The target is a secreted protein from Gammaproteobacteria, possibly one domain of it.

Target sequence: MHKLFLLKSIAILLVFSPQSYAHFPLMNCYYEEANVTCQAGYSDGSSAIDYVVKMYDYEDNLIAKATTDKASKATFSHPNQDFYLIFDAGHESPVEVDIVEIKKR

Starting antibody Fv, numbered sequentially along each chain: VH: EVQLVQSGAEVKKPGASVKVSCKASGYTFRRHIMHWVRQAPGQGLEWIGGIFPRNGRTKYRRKFQGRVTMTADTSTSTVYMELSSLRSEDTAVYYCTRQGKIKNGIPLDYWGQGTLVTVSS VL: DVQVTQSPSSLSASVGDRVTITCRSSQSLLFGLGLNYLSWYLHKPGKAPQLLIYGASNRASGVPDRFSGSGSGTDFTLTISSLQPEDFATYYCLQTSEFPYTFGQGTKVEIK

The two are predicted to dock like this:
Amino acid sequence: MHKLFLLKSIAILLVFSPQSYAHFPLMNCYYEEANVTCQAGYSDGSSAIDYVVKMYDYEDNLIAKATTDKASKATFSHPNQDFYLIFDAGHESPVEVDIVEIKKR
Amino acid sequence: EVQLVQSGAEVKKPGASVKVSCKASGYTFRRHIMHWVRQAPGQGLEWIGGIFPRNGRTKYRRKFQGRVTMTADTSTSTVYMELSSLRSEDTAVYYCTRQGKIKNGIPLDYWGQGTLVTVSS
Amino acid sequence: DVQVTQSPSSLSASVGDRVTITCRSSQSLLFGLGLNYLSWYLHKPGKAPQLLIYGASNRASGVPDRFSGSGSGTDFTLTISSLQPEDFATYYCLQTSEFPYTFGQGTKVEIK
Repeated sequence: MHKLFLLKSIAILLVFSPQSYAHFPLMNCYYEEANVTCQAGYSDGSSAIDYVVKMYDYEDNLIAKATTDKASKATFSHPNQDFYLIFDAGHESPVEVDIVEIKKR
Repeated sequence: EVQLVQSGAEVKKPGASVKVSCKASGYTFRRHIMHWVRQAPGQGLEWIGGIFPRNGRTKYRRKFQGRVTMTADTSTSTVYMELSSLRSEDTAVYYCTRQGKIKNGIPLDYWGQGTLVTVSS
Repeated sequence: DVQVTQSPSSLSASVGDRVTITCRSSQSLLFGLGLNYLSWYLHKPGKAPQLLIYGASNRASGVPDRFSGSGSGTDFTLTISSLQPEDFATYYCLQTSEFPYTFGQGTKVEIK
């Protein structure tokens, strides 16, 4: 009586992960004349379209919000007070840009 | 009245660390970035870095990156600066200073009395 | 990084003289709300630096009216209209438009 040998070849893919850049949110904010424009995105270069960017005063009150456009940009009128900007992409830590980190373009 | 009161003078040997404190009063501590500035003998003022007391985020001048650590204790309204791997070139008076408002062009509007740190063998 | 350069490095003057110190920035410091991110400080040995001028042209509280600031963009001036004995000090400009914050090298004002 011969038992049937079923050899299933398990190909062990040594998946060398291609160097996947960690996928985490980024935001760069800069002045455009009297406006503040923030470009949101991710470390892998992907876009952040239709995300709400929030502006808070130094009492942590929400004072403005703007939604990123197809170029991943949200634009604010500059308030007459100190503020910071938040891009919260969900489960990851939010990205914060303080007023002193806003660049000339 | 805004006051920034710093810890006393320190004498250290090369390779040691120093931790300087700055106790703030007379304003809402979390509302203002605190900076550290030093002056070595015969030199000008040099910005070291700053800390956002609201969330503990820090920004350091590149030459100090890896040697400086700034922390804030909101319960005591105190900022700390620790400088490690001390060299003789780190001999200086170290000042804490408060950042003013954007509407004023972000001056450094109030200053601590300074803390002399001497690094010598 | 933004560089700021003061001129002169030192000067000697008599009581009552008009003194002018210049600060030049490698980049414009004018942006946002039409503000110049430049301030001027007085520093005497053994004392903390003192804010004199903020936003290029506004006197800080308690600063005598003989001190004035002017200029915009890249070129700025601190003027002492009538030098007093207590004005013997080193003066610094500071840019705060971006990190790292950078001081000018200082101008030492000596009384003759």

All structures and binding changes here were computed, and none was measured.

The first mutant combined VL S28→R and VL F99→M. VL S28 had made a backbone hydrogen bond with target K104, and VL F99 had rested against target V100. Predicted binding showed no real movement, so the starting design stayed. The methionine still met V100, while the arginine only grazed K104. Elsewhere, VH lost salt bridges to target D98 and E101 but picked up contact with Y58 and H78, so gains and losses may have cancelled.

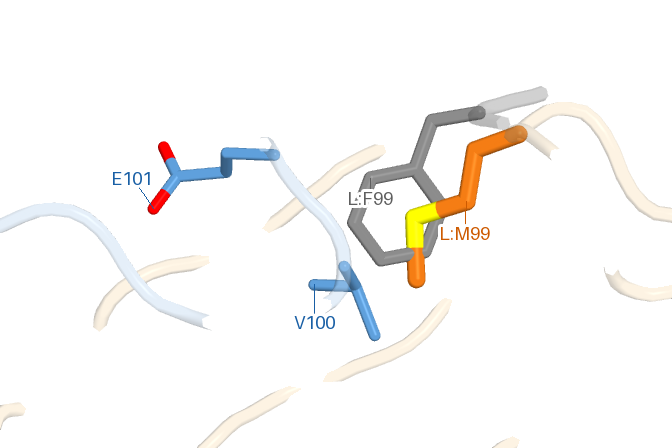
VL F99→M beside target V100 and E101, with the old side chain gray, the new one orange and target residues blue. These views use one predicted model apiece and draw its polar contacts as dashes; the discussion ignores those that don't recur across predictions.

Next came VH R31→S with VL G32→V. The arginine had formed a salt bridge with target E59, and the glycine had hardly reached target Y31 and A34. The computed result was a gain over the start, and both mutations were carried forward. VH S31 hydrogen-bonded to the backbone of target Y58, and VL V32 settled against target Y31 and H78. Giving those rings a small hydrophobic partner plausibly helped, though neither mutation was tried alone.

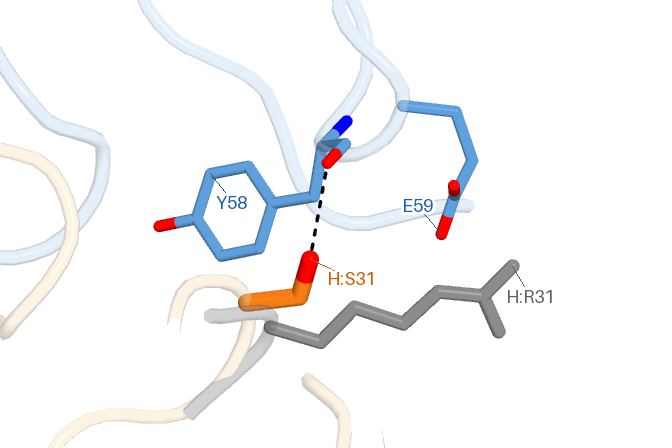
VH R31→S with target Y58 and E59.

VH I106→F changed a CDR-H3 residue that had no lasting contact with the target. The Fv ended up binding better in the prediction, and this became the best design so far. The phenylalanine lay against target I99 and V100, in a helical stretch. Its larger ring probably reached a hydrophobic surface that isoleucine had been too short to cover.

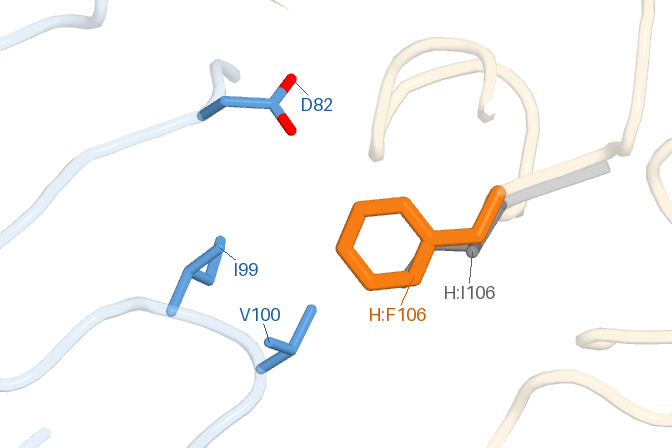
VH I106→F with target D82, I99 and V100.

VH F52→L was paired with VL S97→L. The phenylalanine had leaned on target D98 and V100, and the serine had hydrogen-bonded to target K104. Predicted affinity stayed about level with the best design so far, and neither mutation was kept. VH L52 held on to D98 but lost V100, while VL L97 lay along K104 and made a backbone hydrogen bond to it. Both changes may have been harmless, or one may have offset the other.

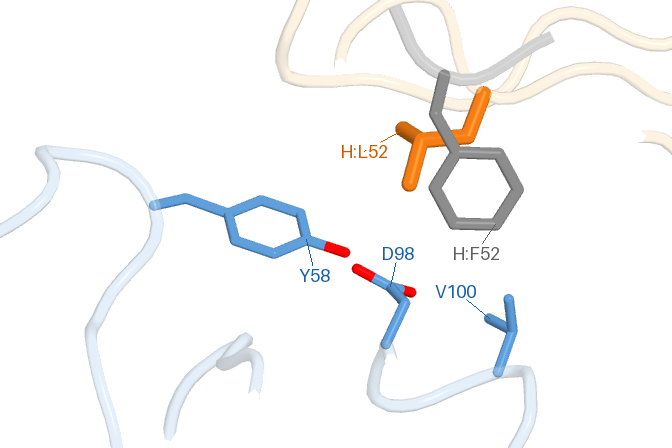
VH F52→L with target Y58, D98 and V100.

Another mutant carried VH R57→N and VL L33→T. The arginine had lain against target E101, forming a salt bridge with it and a hydrogen bond to the backbone of E96. The leucine had touched target H78 and N80. Predicted binding went sharply downward. VH N57 only brushed E101, VL T33 scarcely reached N80, and neighbouring VL V32 came away from target Y31 and H78. Shortening both side chains apparently loosened two separate patches, with the share of blame unclear from this pair.

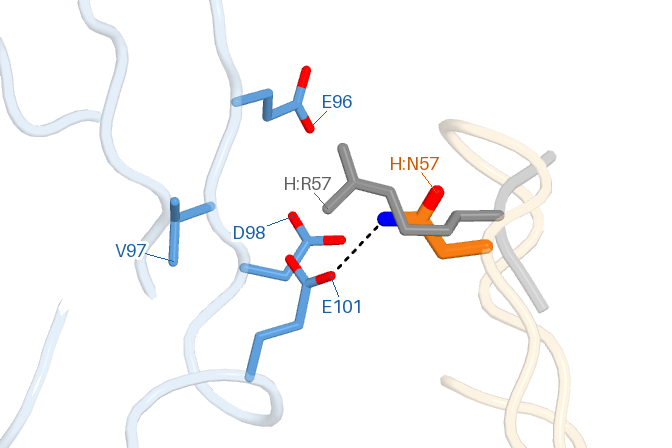
VH R57→N with target E96, V97, D98 and E101.

VL F31→G and VL V32→L changed adjacent CDR-L1 residues. The phenylalanine had contacted target Y31 and K104, and the valine target Y31 and H78. The modelled result was a loss relative to the best design so far. The glycine made no stable contact, while the leucine kept valine's partners and added target A34. Removing the aromatic ring could have been costly, but so could the bulkier leucine, and contacts shifted elsewhere too.

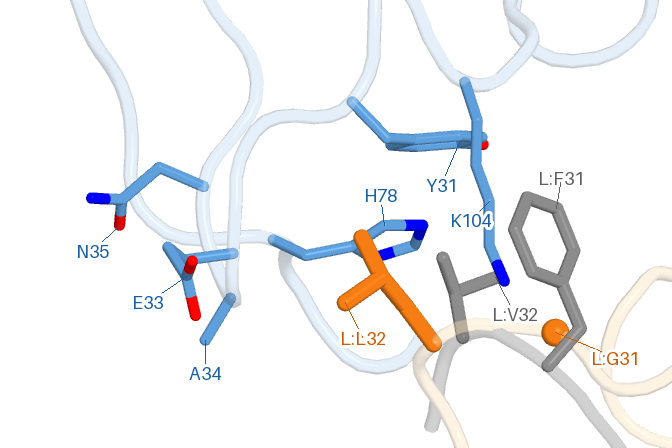
VL F31→G and VL V32→L with target Y31, E33, A34, N35, H78 and K104.

VH I102→R came with VL V32→I. VH I102 had nestled against target Q81, D82 and I99, with a backbone hydrogen bond to D82, while VL V32 had sat on target Y31 and H78. The Fv was predicted to bind worse. The arginine kept I99 and the backbone bond and reached H78 and Y31, but gave up the close fit against Q81 and D82. VL I32 added target A34. Either position may prefer a more compact side chain.

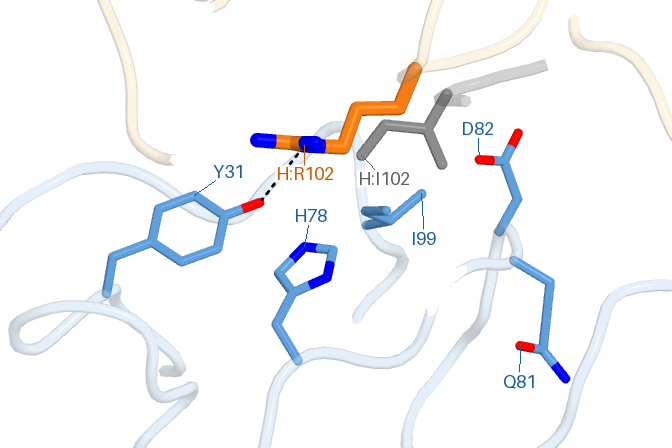
VH I102→R with target Y31, H78, Q81, D82 and I99.

VH R57→T, on its own, replaced the arginine that had engaged target E101 and the E96 backbone. Expected affinity sank far below that of the best design so far. Threonine made only glancing contact with E101, and both the salt bridge and the hydrogen bond were gone. This suggested that the position needed arginine's reach and positive charge, and that VH R57→N could explain much of the earlier large drop.

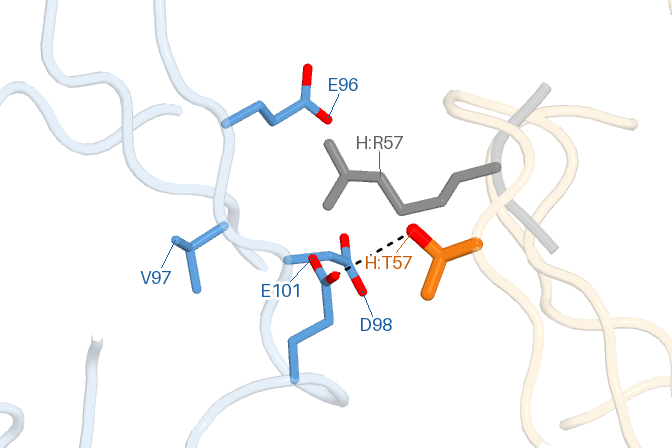
VH R57→T with target E96, V97, D98 and E101.

VH R54→Y altered the other CDR-H2 arginine, which had rested on target Y84 and formed salt bridges with E96 and D98. The direction of predicted binding was steeply down. The tyrosine could not be placed reliably, so its contacts were unknown. A neutral ring presumably could not stand in for a positive charge beside two carboxylates.

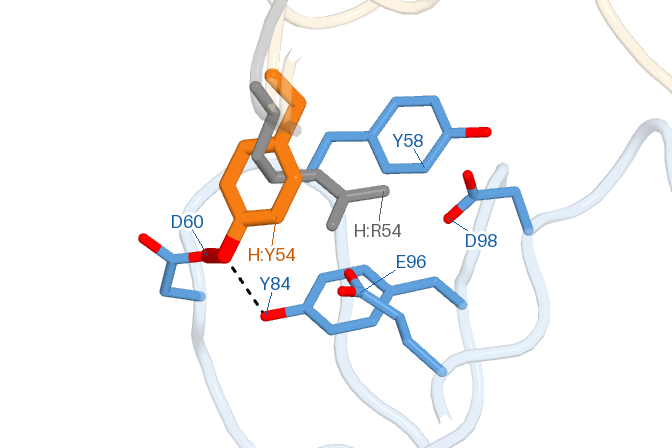
VH R54→Y with target Y58, D60, Y84, E96 and D98.

VH I102→V was combined with VL S97→V. The isoleucine had touched target Q81, D82 and I99, and the serine had hydrogen-bonded to target K104. The calculation gave rough parity with the best design so far, which stayed unchanged. VH V102 preserved the old contacts, including the backbone bond to D82, and added target H78. VL V97 hardly met K104. A smaller branched hydrophobe seemed acceptable at VH 102, and the serine's hydrogen bond seemed dispensable in this pairing.

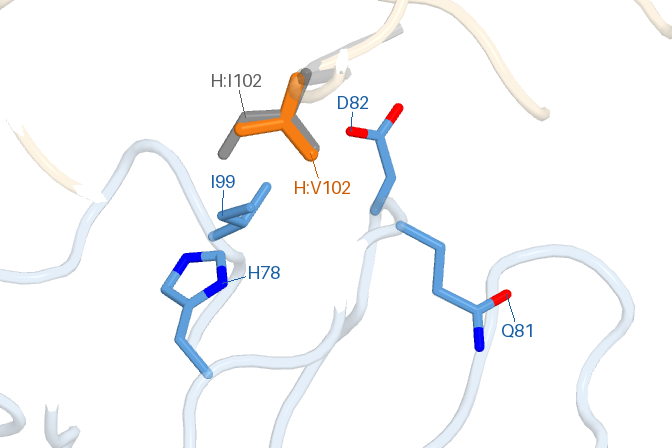
VH I102→V with target H78, Q81, D82 and I99.

VL V32→L was then tried alone, replacing the valine next to target Y31 and H78. The Fv came out as a weaker binder in the model. Leucine touched both residues and target A34 as well, so the contacts did not explain the loss. Its longer, differently branched shape may have fitted less comfortably. The result also meant that the earlier loss with this leucine could not simply be pinned on VL F31→G.

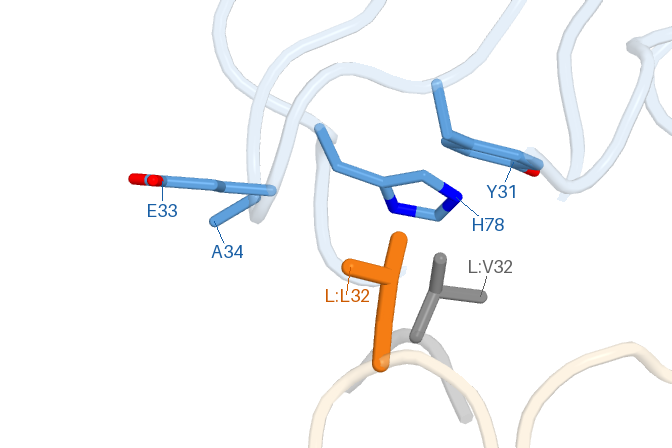
VL V32→L with target Y31, E33, A34 and H78.

VH R57→D put an acid in place of the arginine that had paired with target E101 and bonded to the E96 backbone. Predicted affinity fell far below that of the best design so far. No dependable placement emerged for the aspartate. Like asparagine and threonine, it lacked length and positive charge, and it was probably also repelled by the nearby target acids.

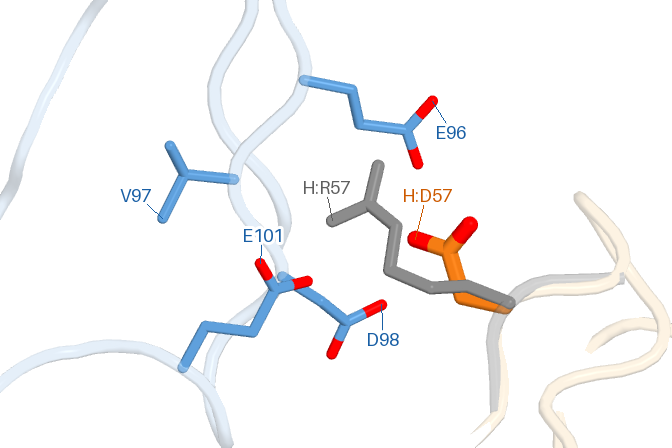
VH R57→D with target E96, V97, D98 and E101.

VH R54→I substituted a branched hydrophobe for the arginine beside target Y84, E96 and D98. Computed binding moved down by a large margin. The isoleucine's position was too uncertain to assign contacts. Since aromatic and aliphatic replacements had both fared badly, charge pairing was probably what this site rewarded.

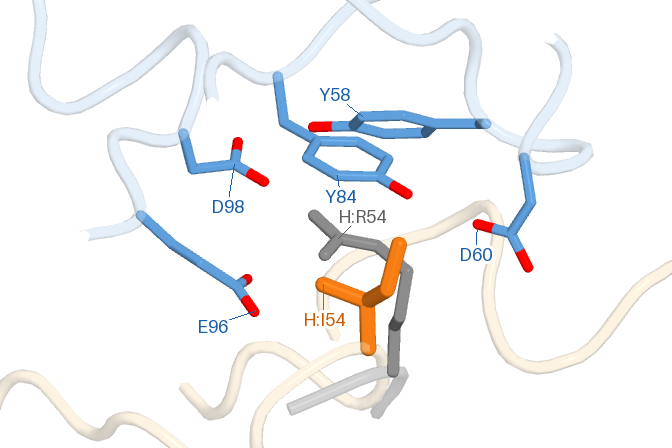
VH R54→I with target Y58, D60, Y84, E96 and D98.

VL L33→I swapped the leucine on target H78 and N80 for its isomer. The outcome was a predicted loss against the best design so far. Isoleucine retained H78 but not N80, and hydrogen bonds from VH R57 to target E96 and from VL S97 to target K104 disappeared, although VH K59 regained a salt bridge with target E101. Like the threonine tried here, isoleucine branches close to the backbone, which may have limited its reach toward N80.

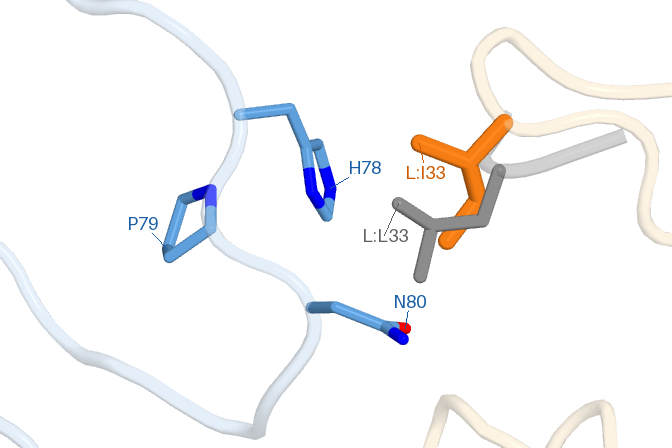
VL L33→I with target H78, P79 and N80.

VH F52→I replaced the ring that had lain over target D98 and V100. The Fv ended up with better predicted binding, and the mutation was kept. Isoleucine maintained both contacts and added target E101. Leucine here had touched only D98, albeit in a double mutant, so the benefit probably came from shape as well as hydrophobicity.

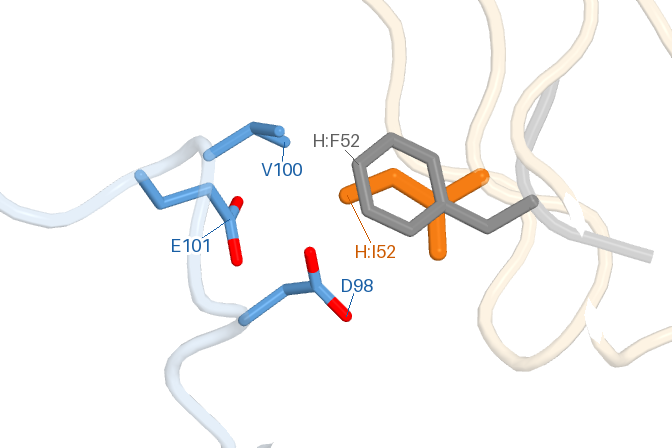
VH F52→I with target D98, V100 and E101.

The best design overall carried VH R31→S, VH F52→I, VH I106→F and VL G32→V. It was predicted to bind far better than the start, with a confidently modelled interface.

Final sequence: VH: EVQLVQSGAEVKKPGASVKVSCKASGYTFRSHIMHWVRQAPGQGLEWIGGIIPRNGRTKYRRKFQGRVTMTADTSTSTVYMELSSLRSEDTAVYYCTRQGKIKNGFPLDYWGQGTLVTVSS VL: DVQVTQSPSSLSASVGDRVTITCRSSQSLLFVLGLNYLSWYLHKPGKAPQLLIYGASNRASGVPDRFSGSGSGTDFTLTISSLQPEDFATYYCLQTSEFPYTFGQGTKVEIK

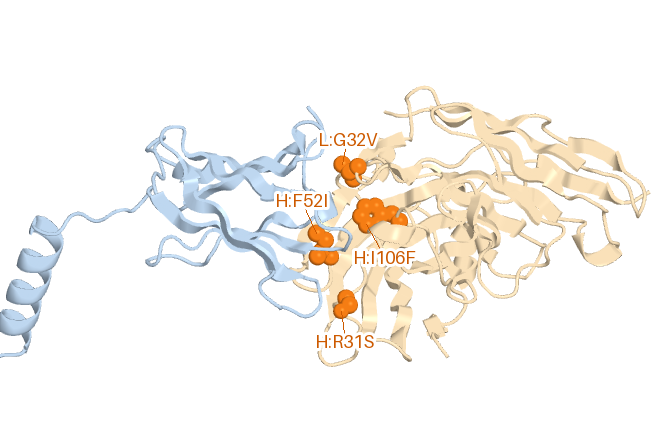
The whole final complex, with the target pale blue, the binder pale orange and side chains that differ from the start as orange spheres.

For this target, the predictions favored arginine at VH 54 and VH 57, facing the acidic target residues E96, D98 and E101. Beside these they favored well-fitted hydrophobes: isoleucine at VH 52 against target D98, V100 and E101, phenylalanine at VH 106 over target I99 and V100, and isoleucine or perhaps valine at VH 102 against the target's Q81–D82 loop. The preferred CDR-L1 had VL F31, V32 and L33 covering target Y31, H78, N80 and K104. Serine at VH 31 could bond to the target's Y58 backbone, though its own contribution was never isolated.

The main thing to avoid was replacing either CDR-H2 arginine, since every mutant that did so had a large predicted loss. Leucine at VL 32 and isoleucine at VL 33 were also disfavored, so neither an extra contact nor a conservative swap was a safe substitute for a side chain that fitted.